The binder covered an exposed strand edge of the acyl-CoA thioesterase YbgC from Helicobacter, together with a neighbouring helical patch and a nearby loop. Such an edge offers backbone hydrogen bonds to a partner strand, while the side chains around it offer surfaces for packing. All structures and changes in binding described here were computed from modelled interfaces, not measured.

The target sequence was: MRCRVYYEDTDSEGVVYHANYLKYCERARSEFFFKQNVLPENEEGVFVIRSIKADFFTPASLGQVLEIRTQIKELRKVFVVLFQEIYCIQNASLEPMKPFKVFASEIKFGFVNRSTYSPIAIPKLFKELLNAI

The starting design, an 83-residue minibinder, was: GDVVAEAVPRPGEILVVDVAFRHPRTGRPVRERLDIPVTGFNPNAENPRVRVRLRLTPEGVLDIDLEQDPENRQSFEFNLGPH

Folding the sequences together gives this model.
């Protein structure tokens, strides 16, 4: 998934707010479901975040193009762990550049009952969509 | 050093983490704001409150732990290096 950095994404120093990298990552992982016309929830359950480990490297700035890369690290009965990275792959200018790493995170999701929030099994369809990442 | 702080938001609230410190390894000033939705916790639980513990490690990692009960926990580790 690719996106551009706009004014609304940047702080007074012209770099992307750290929290926005988490938002870019969320959009990227949600798109694996939306591309198949599937919501990442059903009548019984929903994914919830259990943990995020995040590293911030060279910050991105206005007009740059970012690429969000997502990998499955682990998929179990009631949880999934994703590894997501963000690279800057293009400046706003036409000059060539070497891509550089902006952000990395490891994110664990549990699947829980919508009423009790107790862990429940990830639906087979959702496991299939996750395995296709 | 470590800084420890606690808060008790309810599920559905936004935990605003606004921190300012000198990075313990580099000495550079760091200022960040993180808006963390308190989600994934049962709002209808007998005790719906979510305990939040915030700690800055000697390595410059911001640790945020949320717990409603022993089986409902969330954790965040942010390595807030200088720009």

At the outset, the binder's sixth strand ran along target residues I49 to D55, with S75, E77 and N79 pairing backbone to backbone. Binder residues F76, F78 and L80 lay against a hydrophobic surface formed by the target's L22, I49, I52, A54 and F56. On the flanks, binder E32 met target H18, and binder N42 and P43 met target Y117. Each step made one or more substitutions in the template, meaning the best design so far, and was compared with it.

The first step changed P to W at position 43, and predicted affinity was lower. The proline, in a binder loop, had rested against target Y117, whereas the tryptophan only grazed it. A larger ring did not give more contact, perhaps because the compact, rigid proline helped shape the loop to meet the tyrosine. The starting design remained the template.

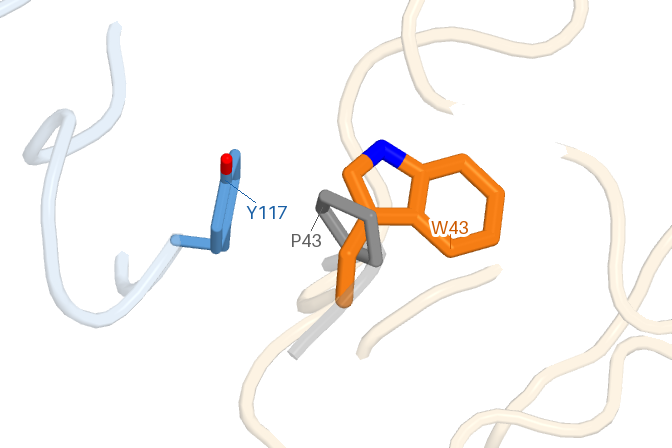
P to W at position 43 beside target Y117, with the old side chain in gray, the new one in orange and target residues in blue. Here and below, any dashes link polar atoms that lie close in one sampled model; the description keeps to bonds found in a majority of the models.

Changing L to F at position 80 gave a better predicted binder. In the loop just beyond the sixth strand, leucine had packed against target F56. Phenylalanine kept that contact and also reached target H18. Its broad, flat ring probably suited a site bordered by aromatic side chains, linking the end of the target's strand to its helical patch. This design became the template.

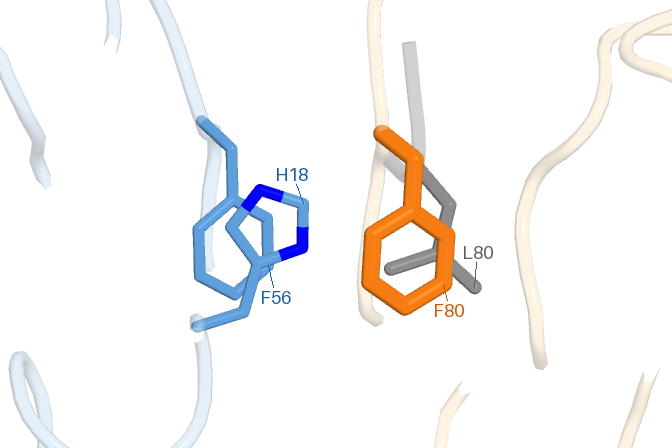
L to F at position 80, with target H18 and F56.

The next step combined E to D at position 32 with P to L at position 43, and the predicted effect was negative. On the binder's third strand, the shorter aspartate retained the glutamate's packing and hydrogen bond with target H18, and added contacts with the backbone of H18 and with Y17. Leucine at 43, however, had no lasting contact with the target. Losing the proline's hold on Y117 was a plausible cause, as in the first step, although the effects of the two substitutions could not be separated. Neither was kept.

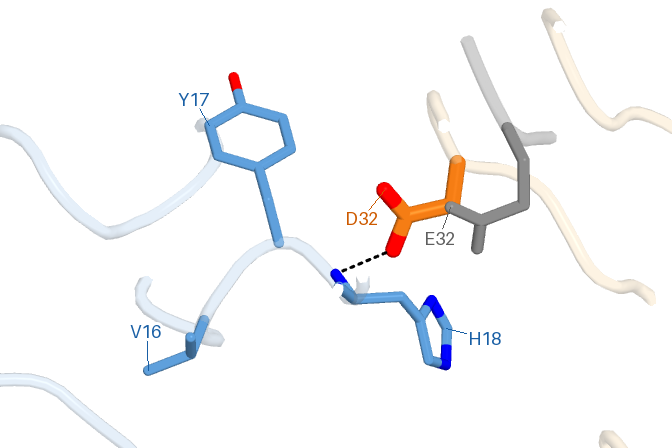
E to D at position 32, with target V16, Y17 and H18.

With Q to M at position 74, predicted affinity was essentially unchanged. Methionine, on the sixth strand, still lay against target I49 and R50, but could not replace the glutamine's hydrogen bond to the I49 backbone. Elsewhere, the backbone of binder G40 gained a hydrogen bond to target R50. The glutamine's bond was apparently dispensable or compensated, and the template kept Q74.

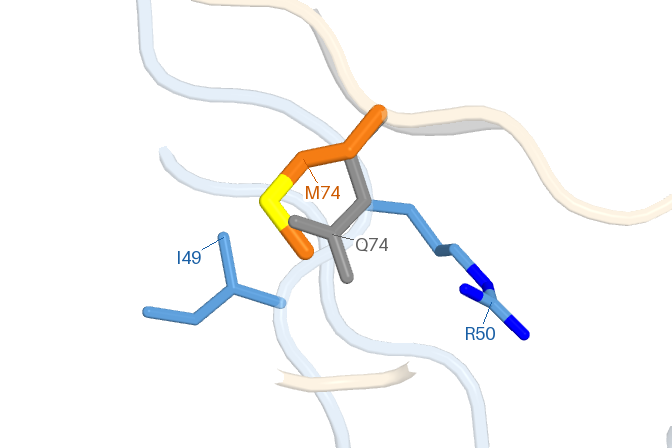
Q to M at position 74, with target I49 and R50.

A change of G to L at position 40 was expected to hurt. This loop glycine had sat at the fringe of target V48, R50 and Y117, and leucine made firmer contact with V48. That gain did not explain the outcome. Glycine allows backbone angles and close approaches that other residues do not, so the loop may have needed that freedom. G40 stayed.

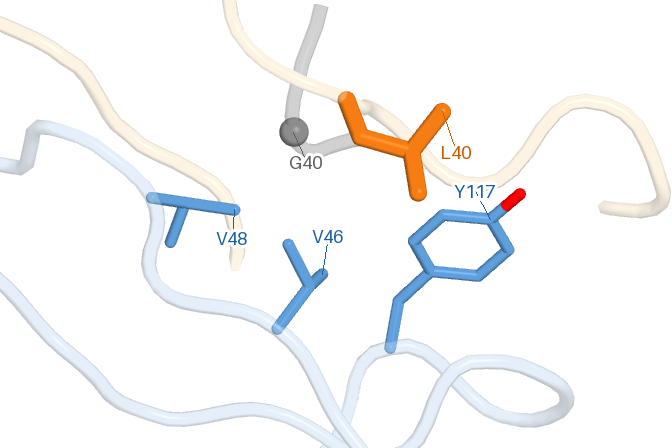
G to L at position 40, with target V46, V48 and Y117.

Substituting F to L at position 78 made little predicted difference. From the sixth strand, phenylalanine had touched target L22, A54 and F56, while the smaller leucine reached only F56. A hydrophobic side chain against F56 may have been enough here, with the ring's wider reach adding little. The template retained F78.

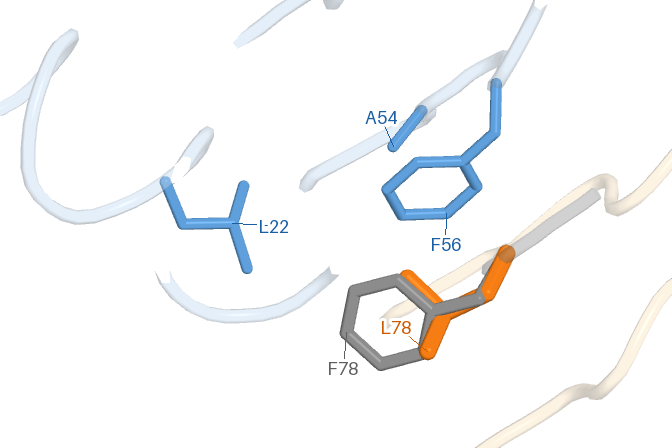
F to L at position 78, with target L22, A54 and F56.

The design carrying N to F at position 42 and S to L at position 75 was expected to be a much weaker binder. Phenylalanine preserved the loop's packing against target Y117 but lost the asparagine's hydrogen bond to the backbone of target T116. Leucine at 75 paired with target R50 and I52 just as serine had, since those bonds used the backbone. The missing hydrogen bond or the bulk of either new side chain might have contributed, but the large loss could not be assigned to one position. Both substitutions were discarded.

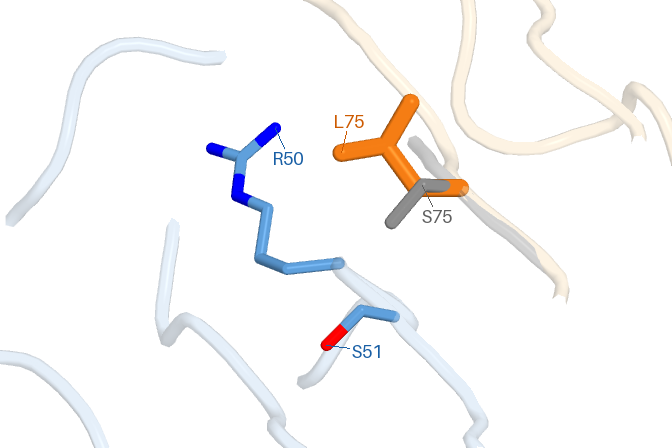
S to L at position 75, with target R50 and S51.

Next came N to E at position 72 together with F to W at position 76, which produced a poorer predicted binder. Both lay on the sixth strand. The asparagine had only brushed target R50 and Y117, and glutamate formed a salt bridge with R50. Tryptophan packed against target I52, as phenylalanine did in the template. These contacts offered no clear reason for the decline, and the pair was dropped.

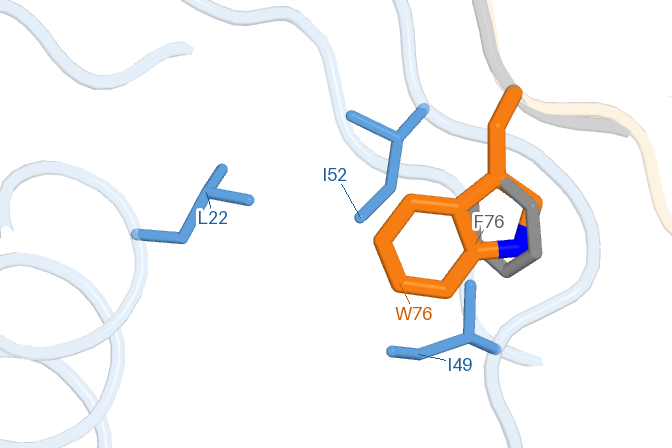
F to W at position 76, with target L22, I49 and I52.

When F to W at position 76 was made alone, the predicted effect was neutral. Either ring lay against target I52, so the site tolerated extra bulk without rewarding it, and the template did not change. This pointed to E72 as the likely liability in the preceding step. An exposed salt bridge can fail to repay the cost of stripping water from its charges.

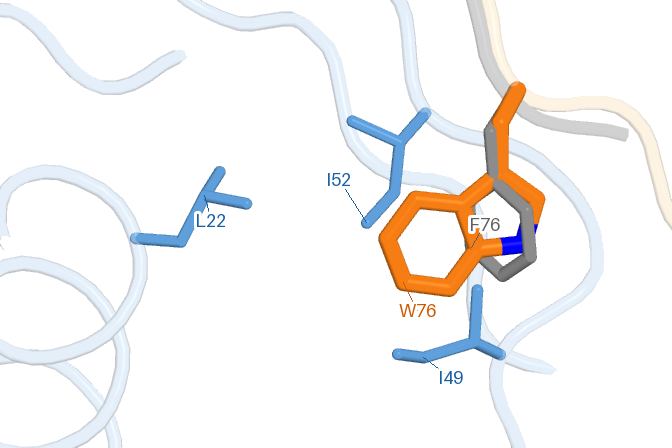
F to W at position 76 as a single substitution, with target L22, I49 and I52.

Pairing E to M at position 32 with N to H at position 79 left predicted affinity about where it had been. Methionine gave up the hydrogen bond to target H18 but spread its nonpolar side chain over H18, A19 and F56. Histidine kept the backbone pairing with target A54 and F56 and the packing against D55, but lost the asparagine's hydrogen bond to D55. Nearby, binder G81 gained backbone pairing with target F56, and binder H83 lost contact with target F57. Gains and losses may have cancelled, and neither substitution was adopted.

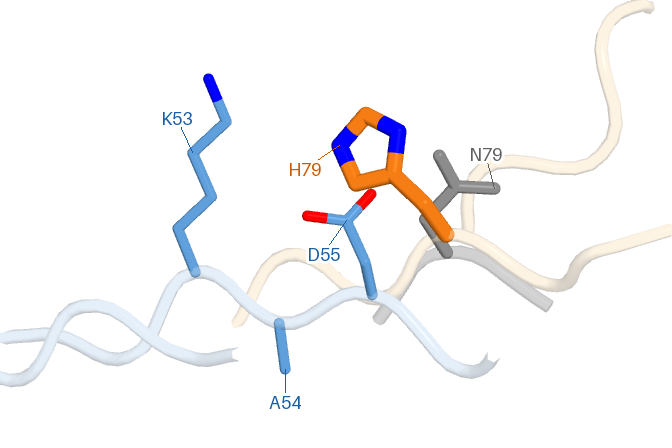
N to H at position 79, with target K53, A54 and D55.

For E to A at position 32 combined with F to L at position 76, predicted affinity was higher. Alanine still touched target H18, though without a hydrogen bond, and binder L34 now packed against H18 as well. Leucine at 76 maintained the contact with target I52. Removing a long, charged side chain may have let the third strand settle against the helical patch, or leucine may have fitted the strand edge more comfortably. Neither substitution was tested alone, so the credit belonged to the pair. Both entered the template, alongside F80.

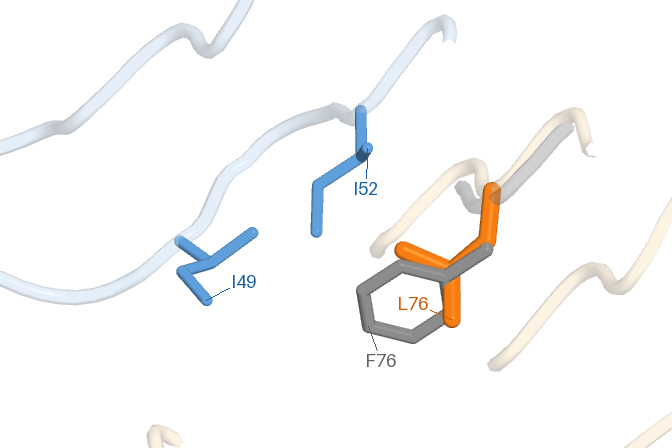
F to L at position 76, with target I49 and I52.

After R to Y at position 73, the design was a far poorer predicted binder. The arginine, on the sixth strand, had only skimmed target R50. The tyrosine instead lay loosely near target Y117, and the whole binder adopted a different pose. A residue with little direct contact could therefore still matter, possibly by influencing how the strand met the target. R73 was retained.

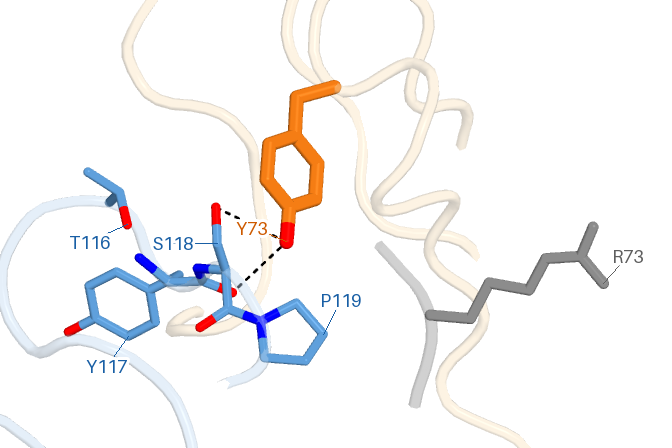
R to Y at position 73, with the old binder laid onto the new pose and target T116, Y117, S118 and P119 drawn.

Combining E to T at position 67 with R to Y at position 73 was also expected to hurt. Position 67, on the fifth strand, had no persistent target contact with either side chain. Tyrosine at 73 this time stayed at the margin of target R50, while binder H83 lost its packing against target D55. Local contacts explained little, but both designs with Y73 had lower predicted affinity, which cast suspicion on the tyrosine. The template stood.

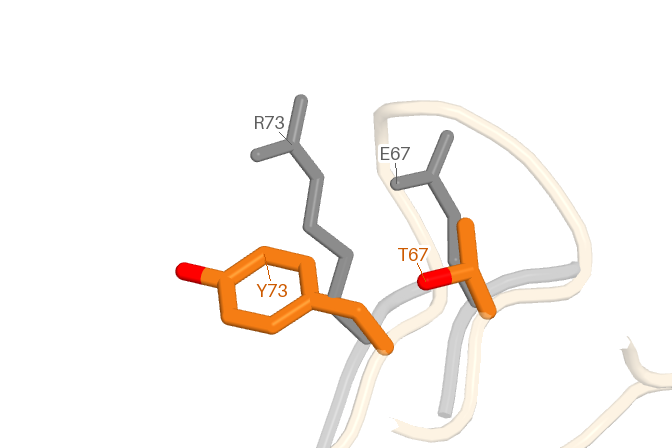
R to Y at position 73 and E to T at position 67, with no target residue close enough to be drawn.

The predicted effect of P to G at position 70 with S to T at position 75 was negative. Loop position 70 stayed clear of the target, and threonine preserved the backbone pairing with target R50 and I52. Other contacts shifted: binder R31 and R33 gained hydrogen bonds to target H18 and A19, respectively, while binder L34 lost its packing on A19, Q74 its bond to I49, and H83 its packing on D55. Glycine may have loosened the loop leading into the sixth strand, though the threonine could also have been responsible. Neither was carried forward.

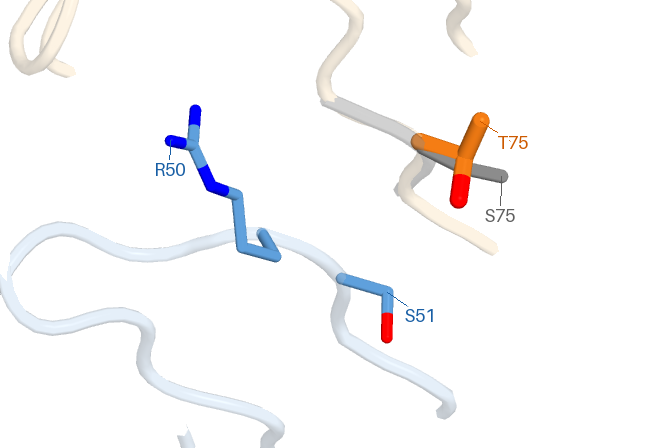
S to T at position 75, with target R50 and S51.

Changing I to L at position 36 yielded a design expected to be a weaker binder. Neither side chain, on the third strand, held a steady contact with the target. Binder R31 gained a hydrogen bond to target H18 and binder D35 a salt bridge to target K23, while binder H83 lost its packing on target D55. Isoleucine, branched close to the backbone, favors strands more than leucine does, so the cost may have arisen within the binder's own fold. I36 remained.

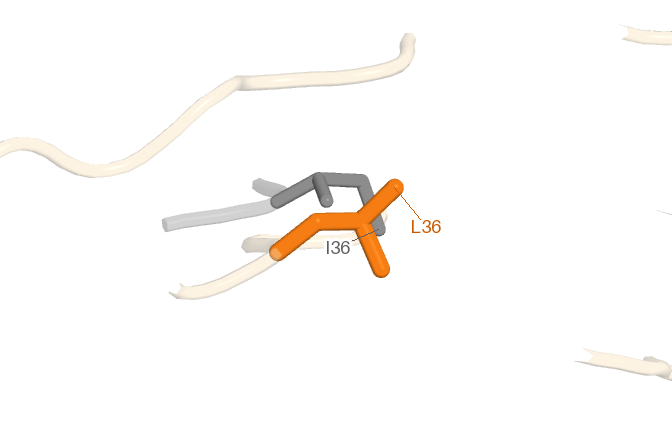
I to L at position 36, with no target residue close enough to be drawn.

With I to L at position 36 and S to T at position 75 together, predicted affinity was again lower than the template's. Leucine now came just within reach of target L22, and threonine kept the usual backbone bonds to target R50 and I52. Those contacts did not account for the loss. Since L36 had been unfavorable alone, the threonine's own effect remained uncertain, and both were rejected.

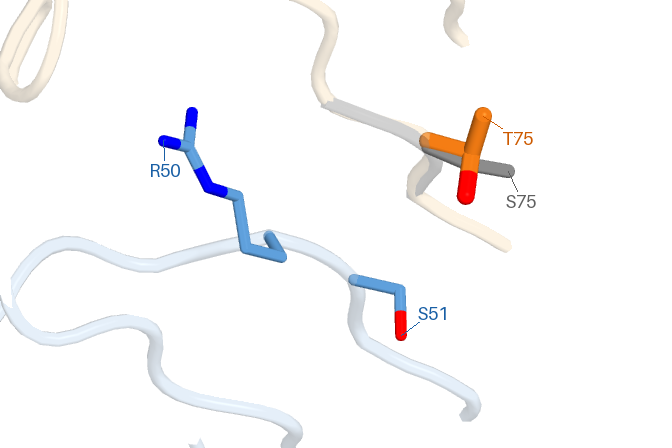
S to T at position 75 in the design that also carried L36, with target R50 and S51.

The best design overall carried E to A at position 32, F to L at position 76 and L to F at position 80. It was expected to be a much stronger binder than the starting design, and its interface was predicted with confidence.

Its sequence was: GDVVAEAVPRPGEILVVDVAFRHPRTGRPVRARLDIPVTGFNPNAENPRVRVRLRLTPEGVLDIDLEQDPENRQSLEFNFGPH

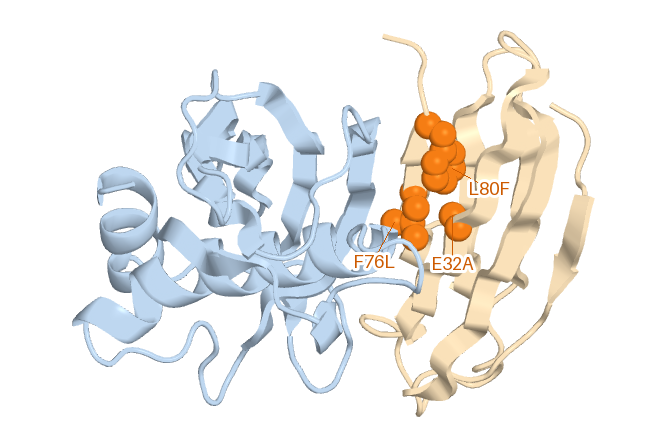
The final complex, with the target in pale blue, the binder in pale orange and the side chains that differ from the start as orange spheres.

For this target, the predictions favored a binder strand paired with the backbone of R50, I52, A54 and F56 through binder positions 75, 77 and 79, with hydrophobic side chains alongside. The clearest single preference was for phenylalanine at 80, reaching both target H18 and F56. Position 78 accepted phenylalanine or leucine against F56, and position 76 accepted several hydrophobic sizes against I52. Leucine there was favored in combination with a small alanine at 32, which shared the H18 surface with binder L34. On the other flank, the predictions favored keeping G40, N42 and P43 in the loop facing target Y117, while binder H83 covered target D55 and F57 at the far end of the strand.

The substitutions to avoid, by these predictions, were bulky residues at 40 and 43, tyrosine at 73, leucine at 36 and probably glutamate at 72. Serine at 75 and proline at 70 were the safer choices, although their replacements were tested only in pairs. Added salt bridges and hydrogen bonds did not reliably raise predicted affinity, which seemed to depend more on well-fitted hydrophobic packing and on preserving the loops and strands that positioned it.